# Editing a nanobody against a SiaC family protein

The target is a SiaC family regulatory phosphoprotein domain-containing protein from Cytophagales; the sequence used may be one domain of it.

Target sequence: MLRPLHLERKPDTPAVKFDLNGTLSVAGRSLPENAESFYKPLIDWVDRYADTAEPAVTVLTIELEYFNSSSVKQILMILLKLEELHRKEGKEVQVIWSYNQDDELMEMKGREMESLIDLPFSMQAYSL

Starting nanobody, with both chains numbered sequentially from their first residue: EVQLVESGGGLVQPGGSLRLSCAASGVTGSPLASGWFRQAPGKGREFVATHRTYRGTSRTNYADSVKGRFTISRDNAGNSVYLQMNSLRAEDTAVYYCLFFTARIGGGFSIDLYWGQGTQVTVSS

Modelled complex:
């Protein structure tokens, strides 16, 4: 039986809140020493969730102040799993890419992911 | 040993055309997406065009600034991607980078992202 996945934010790894109601979030900084090891439980959880999801709508919020190059591949794998859910009849996935309005690099990174992933992105700038 | 070989850049007058090519070798896996990004001096890298394939169908996306003037295409095997650039303008001057996004199934699902070294496009009278 799939259960919610909650990880606390640490200085070098983001907070994770994956709930069975379709509210998913990754927030903070992603500088894991081993990105594959950190993200494997997230990817495994999303794979199981996409297979058995009850909610019609799933929203993934990504609000990263920074992420290193090794995290890119892992984030893309999560998004690819959610693409498969989005293609199922009666299911929809939306991505919120939340970034500091003054962080042009983070906005660019969101646009790059949007161009590679067949999911609707909402680009959400915030102010501090 | 993955290699992305870009060609077709150069100097061209406004209103001219260029065709960029990017050939990937050593890639193991199915291409999910390929495309082109560009970086003008003093600017961040920006999206230009992508080609995404899913279950035998394809979808292309273009930046608003190039739509109607640029056309992305792929060869049948998916190992080369092309960018036909027509009606070129001075603001199209940039280093153009190709990108390949691939997936492998076998020993667990995995993906890889490859960037080319870039080819200079200069639009000047």
């Amino acid at each position: 039986m799939l259960r919610p996945l909650h990880l606390e934010r640490k200085p070098d790894t983001p907070a994770v809140k994956f709930d069975l109601n379709g509210t998913l979030s990754v927030a903070g900084r992603s500088l894991p020493e081993n990105a594959e090891s950190f993200y494997k439980p997230l990817i495994d959880w999303v794979d199981r969730y996409a297979d058995t999801a009850e909610p019609a709508v799933t929203v993934l919020t990504i609000e990263l102040e920074y992420f290193n190059s090794s995290s890119v591949k892992q984030i893309l794998m999560i998004l690819l799993k959610l693409e498969e859910l989005h293609r199922k009849e009666g299911k929809e996935v939306q991505v919120i890419w939340s970034y500091n309005q003054d962080d042009e690099l983070m906005e660019m990174k969101g646009r790059e992911m949007e161009s590679l992933i067949d999911l609707p992105f909402s680009m959400q700038a915030y102010s501090l | 040993e993955v290699q992305l070989v870009e060609s077709g850049g150069g100097l061209v007058q406004p209103g001219g055309s260029l065709r960029l090519s990017c050939a990937a070798s050593g890639v193991t896996g199915s291409p999910l997406a390929s495309g082109w990004f560009r970086q003008a001096p003093g600017k961040g890298r920006e999206f230009v065009a992508t080609h995404r394939t899913y279950r035998g169908t394809s979808r292309t996306n273009y930046a608003d600034s190039v739509k109607g003037r640029f056309t992305i295409s792929r060869d049948n095997a998916g190992n080369s991607v092309y960018l036909q650039m027509n009606s070129l303008r001075a603001e199209d001057t940039a280093v153009y980078y190709c990108l390949f996004f691939t997936a492998r199934i076998g020993g667990g699902f995995s993906i890889d992202l490859y960037w080319g070294q870039g080819t200079q496009v200069t639009v000047s009278s």

Every structure and every outcome described here was computed; nothing was measured in a laboratory.

## L to Y at position 32

The first variant replaced L with Y at position 32 of the binder, in CDR1, and it scored below the incumbent, which here was the starting design. L32 rested against the target's L80, a greasy helix residue. Y32 was modelled against the same L80, so the contacts alone don't explain the drop. One possible reason is that tyrosine brings a polar hydroxyl to a spot where leucine was purely nonpolar. The incumbent kept L32.

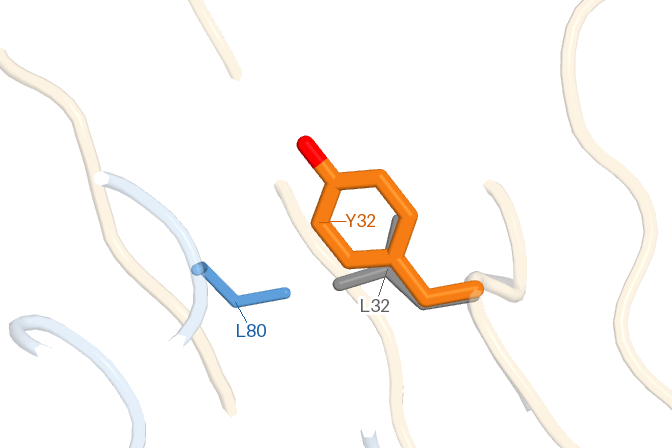
L to Y at position 32 of the binder, with the old side chain in gray, the new one in orange and the target's L80 in blue. Throughout, dashed lines are the polar contacts of just the one model drawn; the description keeps to bonds found in a majority of the models.

## R to K at position 52, Y to F at position 54, F to K at position 109

This variant made two replacements in CDR2, R52 to K and Y54 to F, and one in CDR3, F109 to K. It scored far below the incumbent. In the incumbent, binder R52 formed a salt bridge with the target's E83, though it also sat near the like-charged R87. Y54 hydrogen-bonded to E84 and lay against R87, while F109 pressed on M77 and L80. The model could not place the variant with confidence, so its new contacts can't be read. The likeliest problem is K109, which would put a charge where a ring had met two nonpolar side chains, but the three replacements were never separated. None was kept.

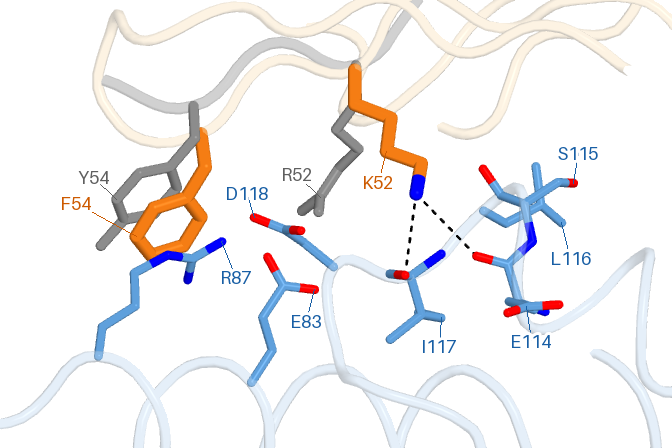
R to K at position 52 and Y to F at position 54 of the binder, near target residues E83, R87, L116 and D118.

## A to F at position 33, I to Y at position 111, D to Y at position 112

Here A33 in CDR1 became F, and in CDR3 both I111 and D112 became Y. The variant scored far below the incumbent, and its predicted placement was not reliable. A33 had only brushed the target's L116. I111 was far busier, nestled among K73, L76, M77 and L80, and D112 formed a salt bridge with K73. Replacing D112 removed a negative charge facing a lysine, which may have hurt, as may the added bulk at the other two positions. The test can't say which mattered most, and the incumbent stayed as it was.

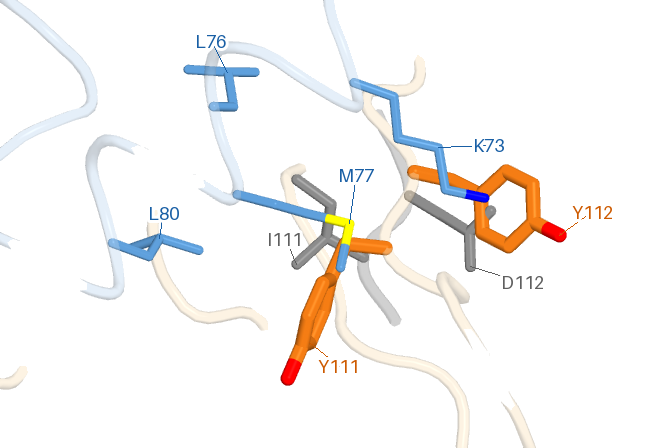
I to Y at position 111 and D to Y at position 112, laid onto the earlier design's pose, near target residues K73, L76, M77 and L80.

## Y to F at position 54, I to G at position 111, L to H at position 113

This variant changed Y54 in CDR2 to F, and I111 and L113 in CDR3 to G and H. It scored far below the incumbent, again without a trustworthy pose. Y54 had been hydrogen-bonded to the target's E84, a bond that phenylalanine's side chain cannot make. I111 had filled a largely nonpolar patch, whereas L113 only grazed V72 and L116. Glycine has no side chain to fill that patch, which is a plausible cause of the fall, though the other two replacements may share it. The incumbent kept Y54, I111 and L113.

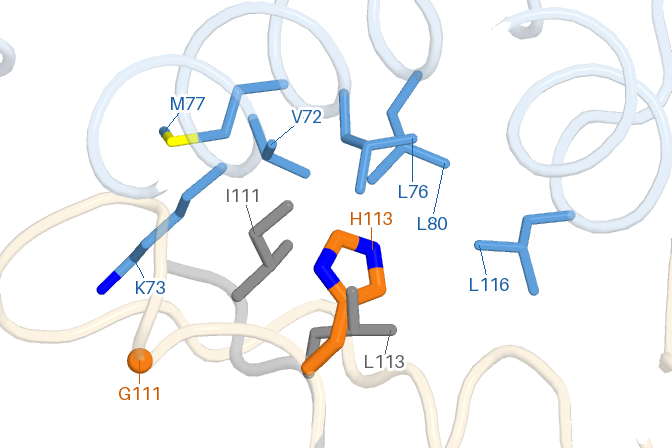
I to G at position 111 and L to H at position 113, laid onto the earlier design's pose, near target residues V72, K73, L76, M77, L80 and L116.

## F to Y at position 101

A single replacement in CDR3, F101 to Y, scored far below the incumbent. F101 sat among three nonpolar target residues, L76, L80 and L116. With tyrosine there, the model lost confidence in how the two proteins meet. Because the two side chains differ only by a hydroxyl, the result suggests that this greasy site has little tolerance for the extra polar group. An aromatic ring by itself was not enough. F101 stayed.

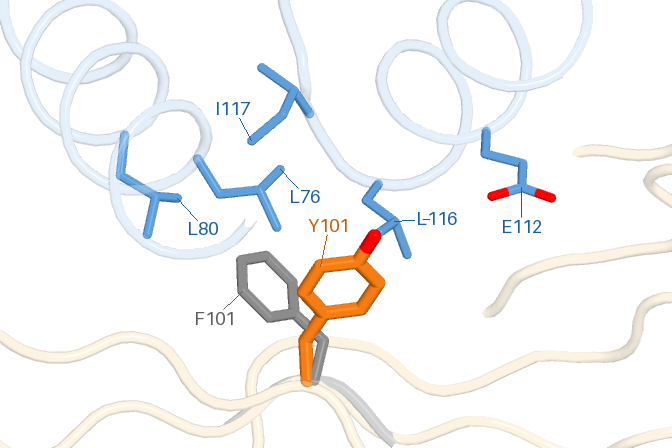
F to Y at position 101, laid onto the earlier design's pose, near target residues L76, L80, E112, L116 and I117.

## L to K at position 32, Y to E at position 54, F to V at position 101

This variant combined L32 to K in CDR1, Y54 to E in CDR2 and F101 to V in CDR3. It scored below the incumbent, though this time the contacts could be read. K32 still lay along the target's L80. E54 gained a salt bridge with R87 but came close to E83, which carries the same negative charge. V101 kept only a light touch on L76, where F101 had also reached L80 and L116. Elsewhere, L113 settled against K73. The smaller side chain at 101 probably cost nonpolar contact, but the drop belongs to the combination. The incumbent was unchanged.

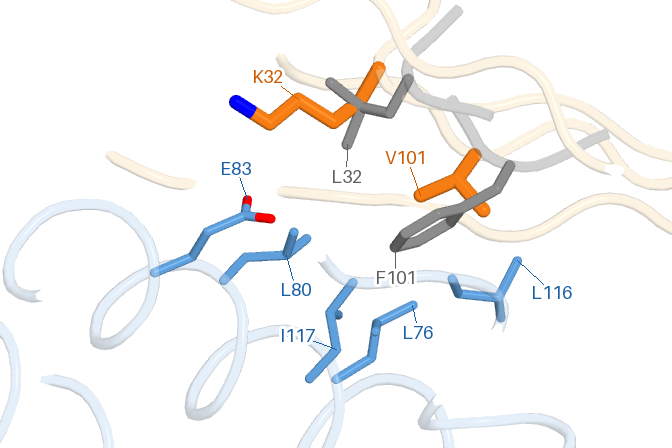
L to K at position 32 and F to V at position 101, near target residues L76, L80, E83, L116 and I117.

## Y to R at position 54

Replacing Y54 in CDR2 with R gave a variant that scored far above the incumbent, and it became the new one. Y54 had bonded to the target's E84 and leaned on R87. R54 instead formed a salt bridge with E83, and its side chain hydrogen-bonded to the backbone of L116, despite having the like-charged R87 nearby. The neighboring R52 changed partners: it gave up E83 for a salt bridge with D118, bonded to the backbone of S115 and rested on L116. A second arginine probably let the binder answer two acidic target residues at once. From here on, the incumbent carried R54.

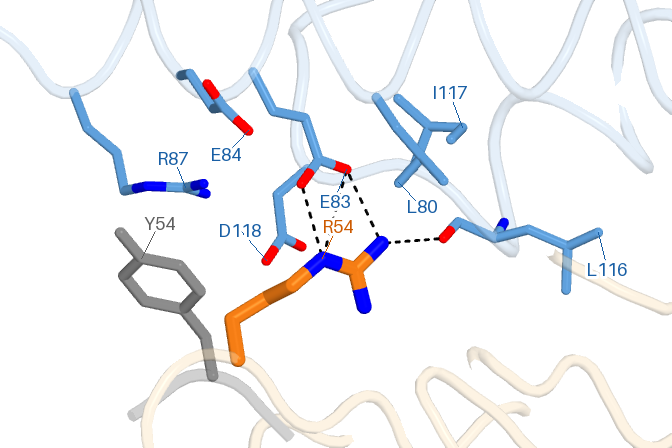
Y to R at position 54, near target residues E83, E84, R87, L116 and D118.

## T to E at position 57

In this variant T57, in CDR2, became E, and the score was level with the incumbent's. Neither the threonine nor the glutamate held a lasting contact with the target. The one recorded difference was elsewhere, where binder L99 came to rest against L116. With position 57 away from the interface, a change in its charge would be expected to matter little. T57 stayed in the incumbent.

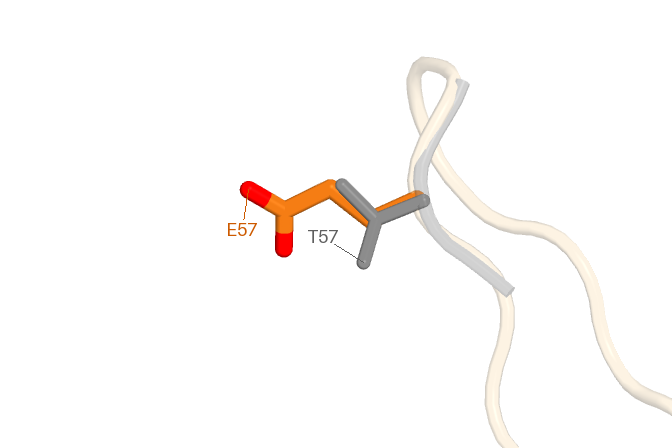
T to E at position 57, where no target residue is close enough to be drawn.

## R to T at position 52

Replacing R52 in CDR2 with T also left the variant level with the incumbent. R52 had a salt bridge with the target's D118, a side-chain hydrogen bond to the backbone of S115, and contact with L116. T52 kept the contact with L116 and made a hydrogen bond to D118 in place of the salt bridge. Nearby, R54 now lay against E83 and R59 against D118. These contacts may have made up for the lost charge at 52. The incumbent kept R52.

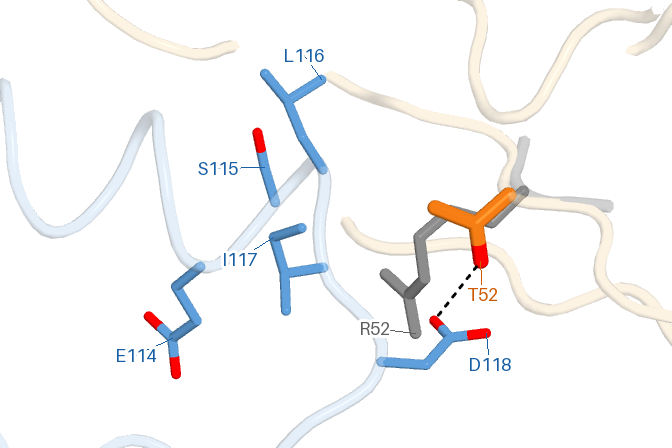
R to T at position 52, near target residues S115, L116 and D118.

## T to F at position 50, R to N at position 54, F to M at position 101

Two CDR2 replacements, T50 to F and R54 to N, were joined by F101 to M in CDR3. The variant scored far below the incumbent, and the model offered no dependable pose. T50 had used its side chain to hydrogen-bond to the backbone of the target's S115, which phenylalanine cannot do. R54 had supplied the salt bridge with E83, and asparagine carries no charge to replace it. F101 had filled the site formed by L76, L80 and L116. Any of these losses could have contributed, and the test doesn't rank them. All three replacements were dropped.

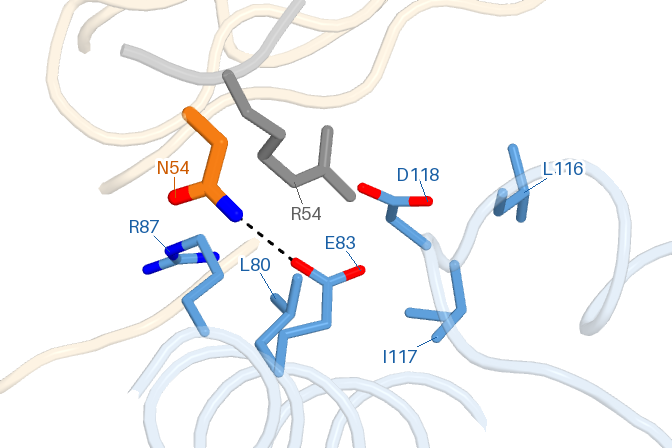
R to N at position 54, near target residues L80, E83, R87, L116 and D118.

## A to N at position 33

The replacement of A33 in CDR1 with N, made alone, scored far below the incumbent. A33 made only slight contact with the target's L116, so its contacts give little warning of so large a fall. The variant's pose was too uncertain to interpret. Asparagine is both larger and more polar than alanine, and either property may be unwelcome beside a leucine. A33 was retained.

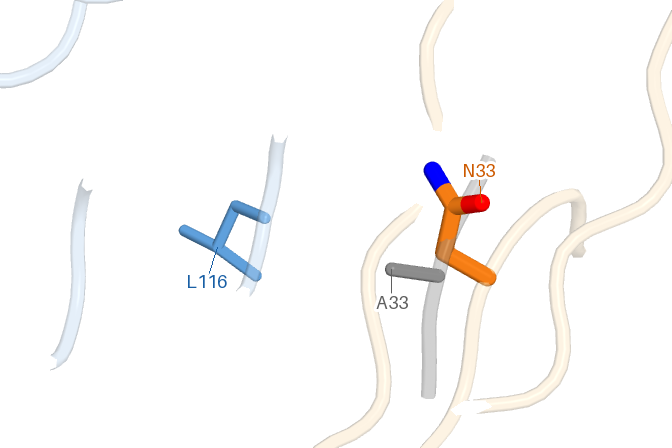
A to N at position 33, near the target's L116.

## S to M at position 34, R to V at position 52, S to D at position 110

This variant changed S34 in CDR1 to M, R52 in CDR2 to V and S110 in CDR3 to D. It scored above the incumbent and replaced it. Position 34 had no lasting target contact before or after. V52 lost the polar contacts of R52 and only skimmed S115 and L116. S110 had scarcely met M77, but D110 formed a salt bridge with K73. Around them, R54 also lay against E83, N61 hydrogen-bonded through its side chain to the backbone of S115, and L113 reached L76. The new salt bridge is the most obvious candidate for the gain, but D110 was not tested alone. The incumbent now carried M34, V52, R54 and D110.

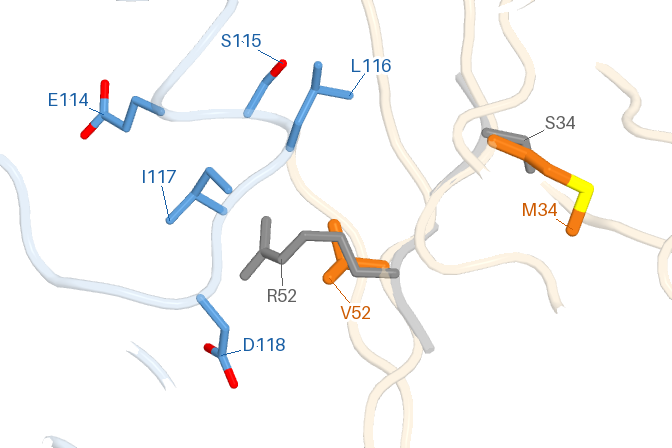
S to M at position 34 and R to V at position 52, near target residues S115, L116 and D118.

## G to S at position 106

Replacing G106 in CDR3 with S produced a variant level with the incumbent. Neither residue had a lasting contact with the target, and no other contact was recorded as changing. A small side chain added away from the interface would be expected to have little effect. G106 stayed.

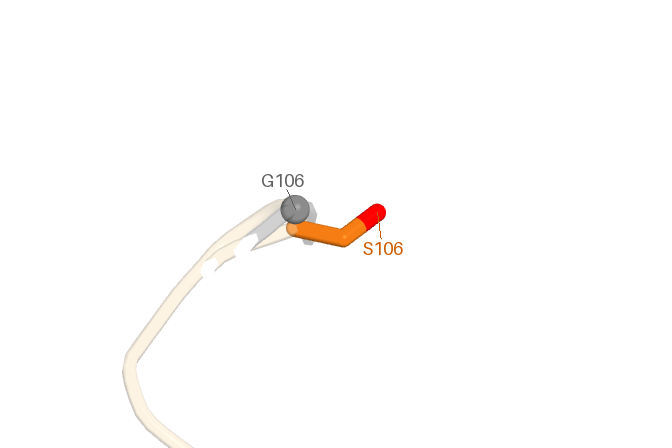
G to S at position 106, where no target residue is close enough to be drawn.

## T to E at position 57, on the new incumbent

The T57 to E replacement was tried again, now alongside M34, V52, R54 and D110, and again it scored level with the incumbent. Position 57 still had no lasting target contact. The hydrogen bond from N61 to the backbone of the target's S115 disappeared, yet the score did not move, so that bond may add little. T57 was kept.

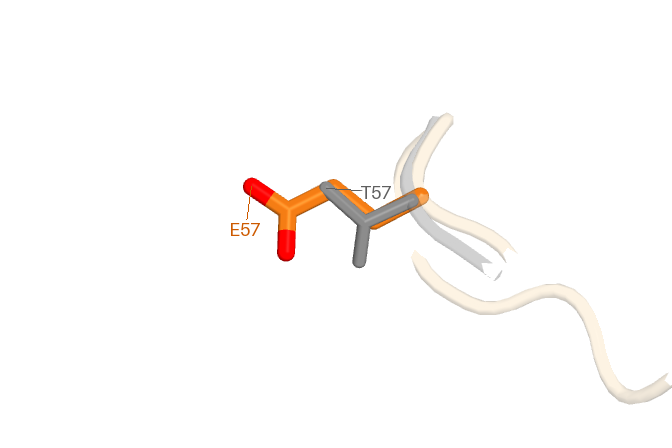
T to E at position 57 in the newer design, where no target residue is close enough to be drawn.

## R to Y at position 54

This variant returned position 54 in CDR2 from R to the original Y, and it scored far below the incumbent. R54 had a salt bridge with the target's E83 and a side-chain hydrogen bond to the backbone of L116. The pose with Y54 could not be trusted. In the starting design, Y54 had R52 beside it to pair with E83, but position 52 was now valine. The likely reason for the fall is that neither position still offered E83 a positive charge. R54 remained.

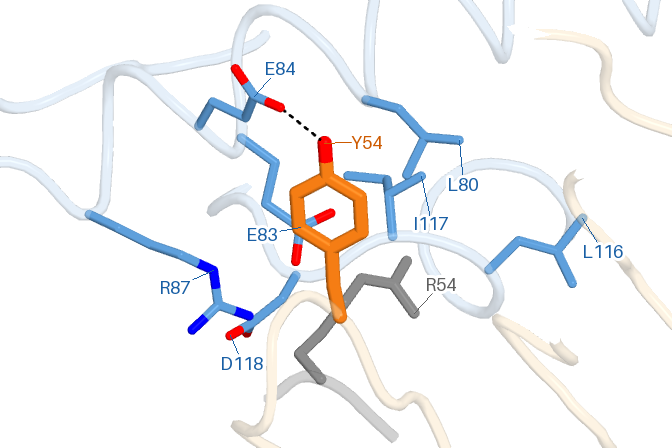
R to Y at position 54, near target residues E83, E84, R87, L116 and D118.

## F to D at position 101

With F101 in CDR3 replaced by D, the variant scored far below the incumbent, and its placement was left unresolved. F101 had been in contact with the target's L76, L80 and L116. Aspartate is small and negatively charged, so it probably could not replace the ring's nonpolar contact with those leucines. F101 was kept.

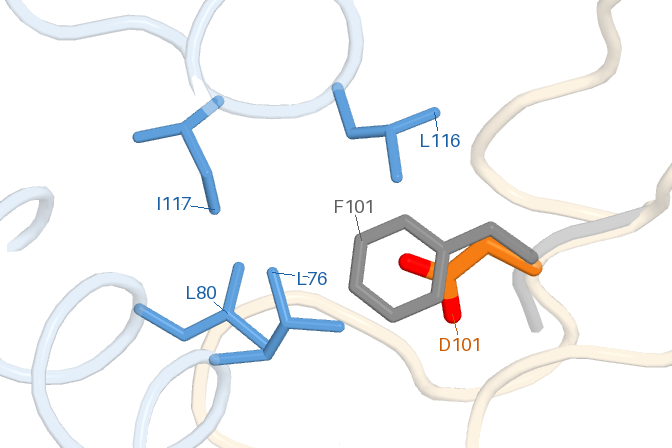
F to D at position 101, laid onto the earlier design's pose, near target residues L76, L80, L116 and I117.

## T to E at position 57, G to N at position 107, I to V at position 111

This variant combined T57 to E in CDR2 with G107 to N and I111 to V in CDR3, and it scored level with the incumbent. Positions 57 and 107 had no lasting target contact before or after. I111 had touched K73, L76, M77 and L80; V111 kept K73 and M77, and its backbone hydrogen-bonded to K73. Binder R104 also came near K73, a pairing of like charges. Valine is only slightly smaller than isoleucine and still nonpolar, which may be why the change was tolerated. The incumbent stayed as it was.

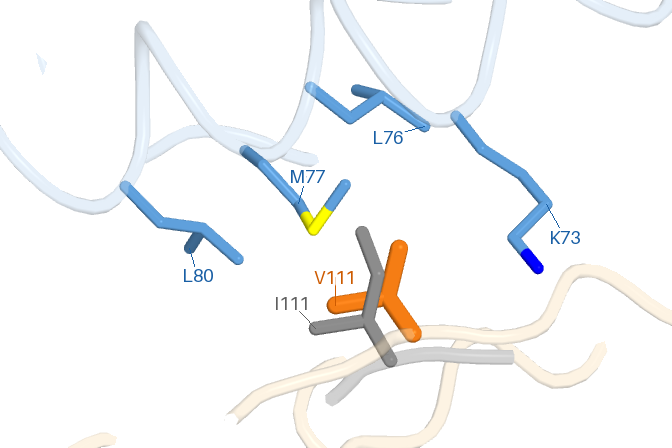
I to V at position 111, near target residues K73, L76, M77 and L80.

## The best design

The best design was therefore the incumbent carrying S34 to M, R52 to V, Y54 to R and S110 to D. It scored far above the starting nanobody, and its predicted interface was confident.

Final nanobody sequence: EVQLVESGGGLVQPGGSLRLSCAASGVTGSPLAMGWFRQAPGKGREFVATHVTRRGTSRTNYADSVKGRFTISRDNAGNSVYLQMNSLRAEDTAVYYCLFFTARIGGGFDIDLYWGQGTQVTVSS

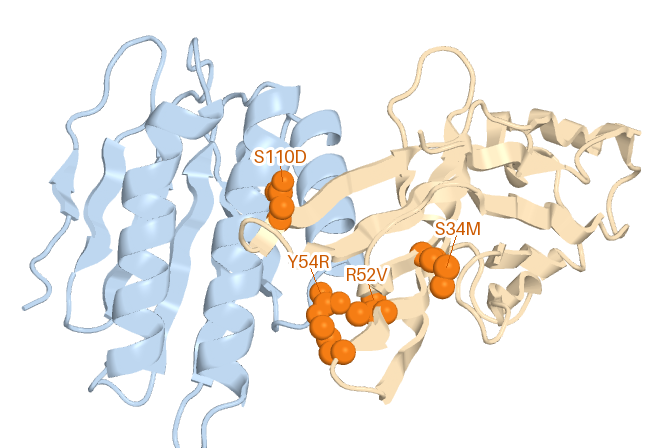
The whole final complex, with the target in pale blue, the binder in pale orange and the side chains that differ from the start as orange spheres.

## What this target wants from a binder

The predictions favor a nonpolar core ringed by matched charges. At the center, binder F101 meets the target's L76, L80 and L116. Tyrosine and aspartate each failed there alone, and valine and methionine appeared only in combinations that lost ground, so phenylalanine is the safest choice. Position 111 favors a branched nonpolar side chain: isoleucine served well and valine was tolerated, while glycine and tyrosine appeared only in failed combinations. Leucine is favored at 32, and a small, nonpolar alanine at 33.

Around that core, the predictions favor arginine at 54, facing E83. Losing it for tyrosine was costly once position 52 was no longer arginine. Position 52 itself is more forgiving, since threonine held level and valine was part of an improved design. In the final model, R45, R55 and R59 also pair with the target's acidic E112, E84 and D118. On the other side, the target's K73 calls for a negative charge, which D110 supplies, although its own share of the gain remains unproven.

What the predictions advise against is polarity or charge at 101, a larger polar side chain at 33, and giving up the positive charge that faces E83. Changes at 57 and 106, away from the contacts, made no real difference.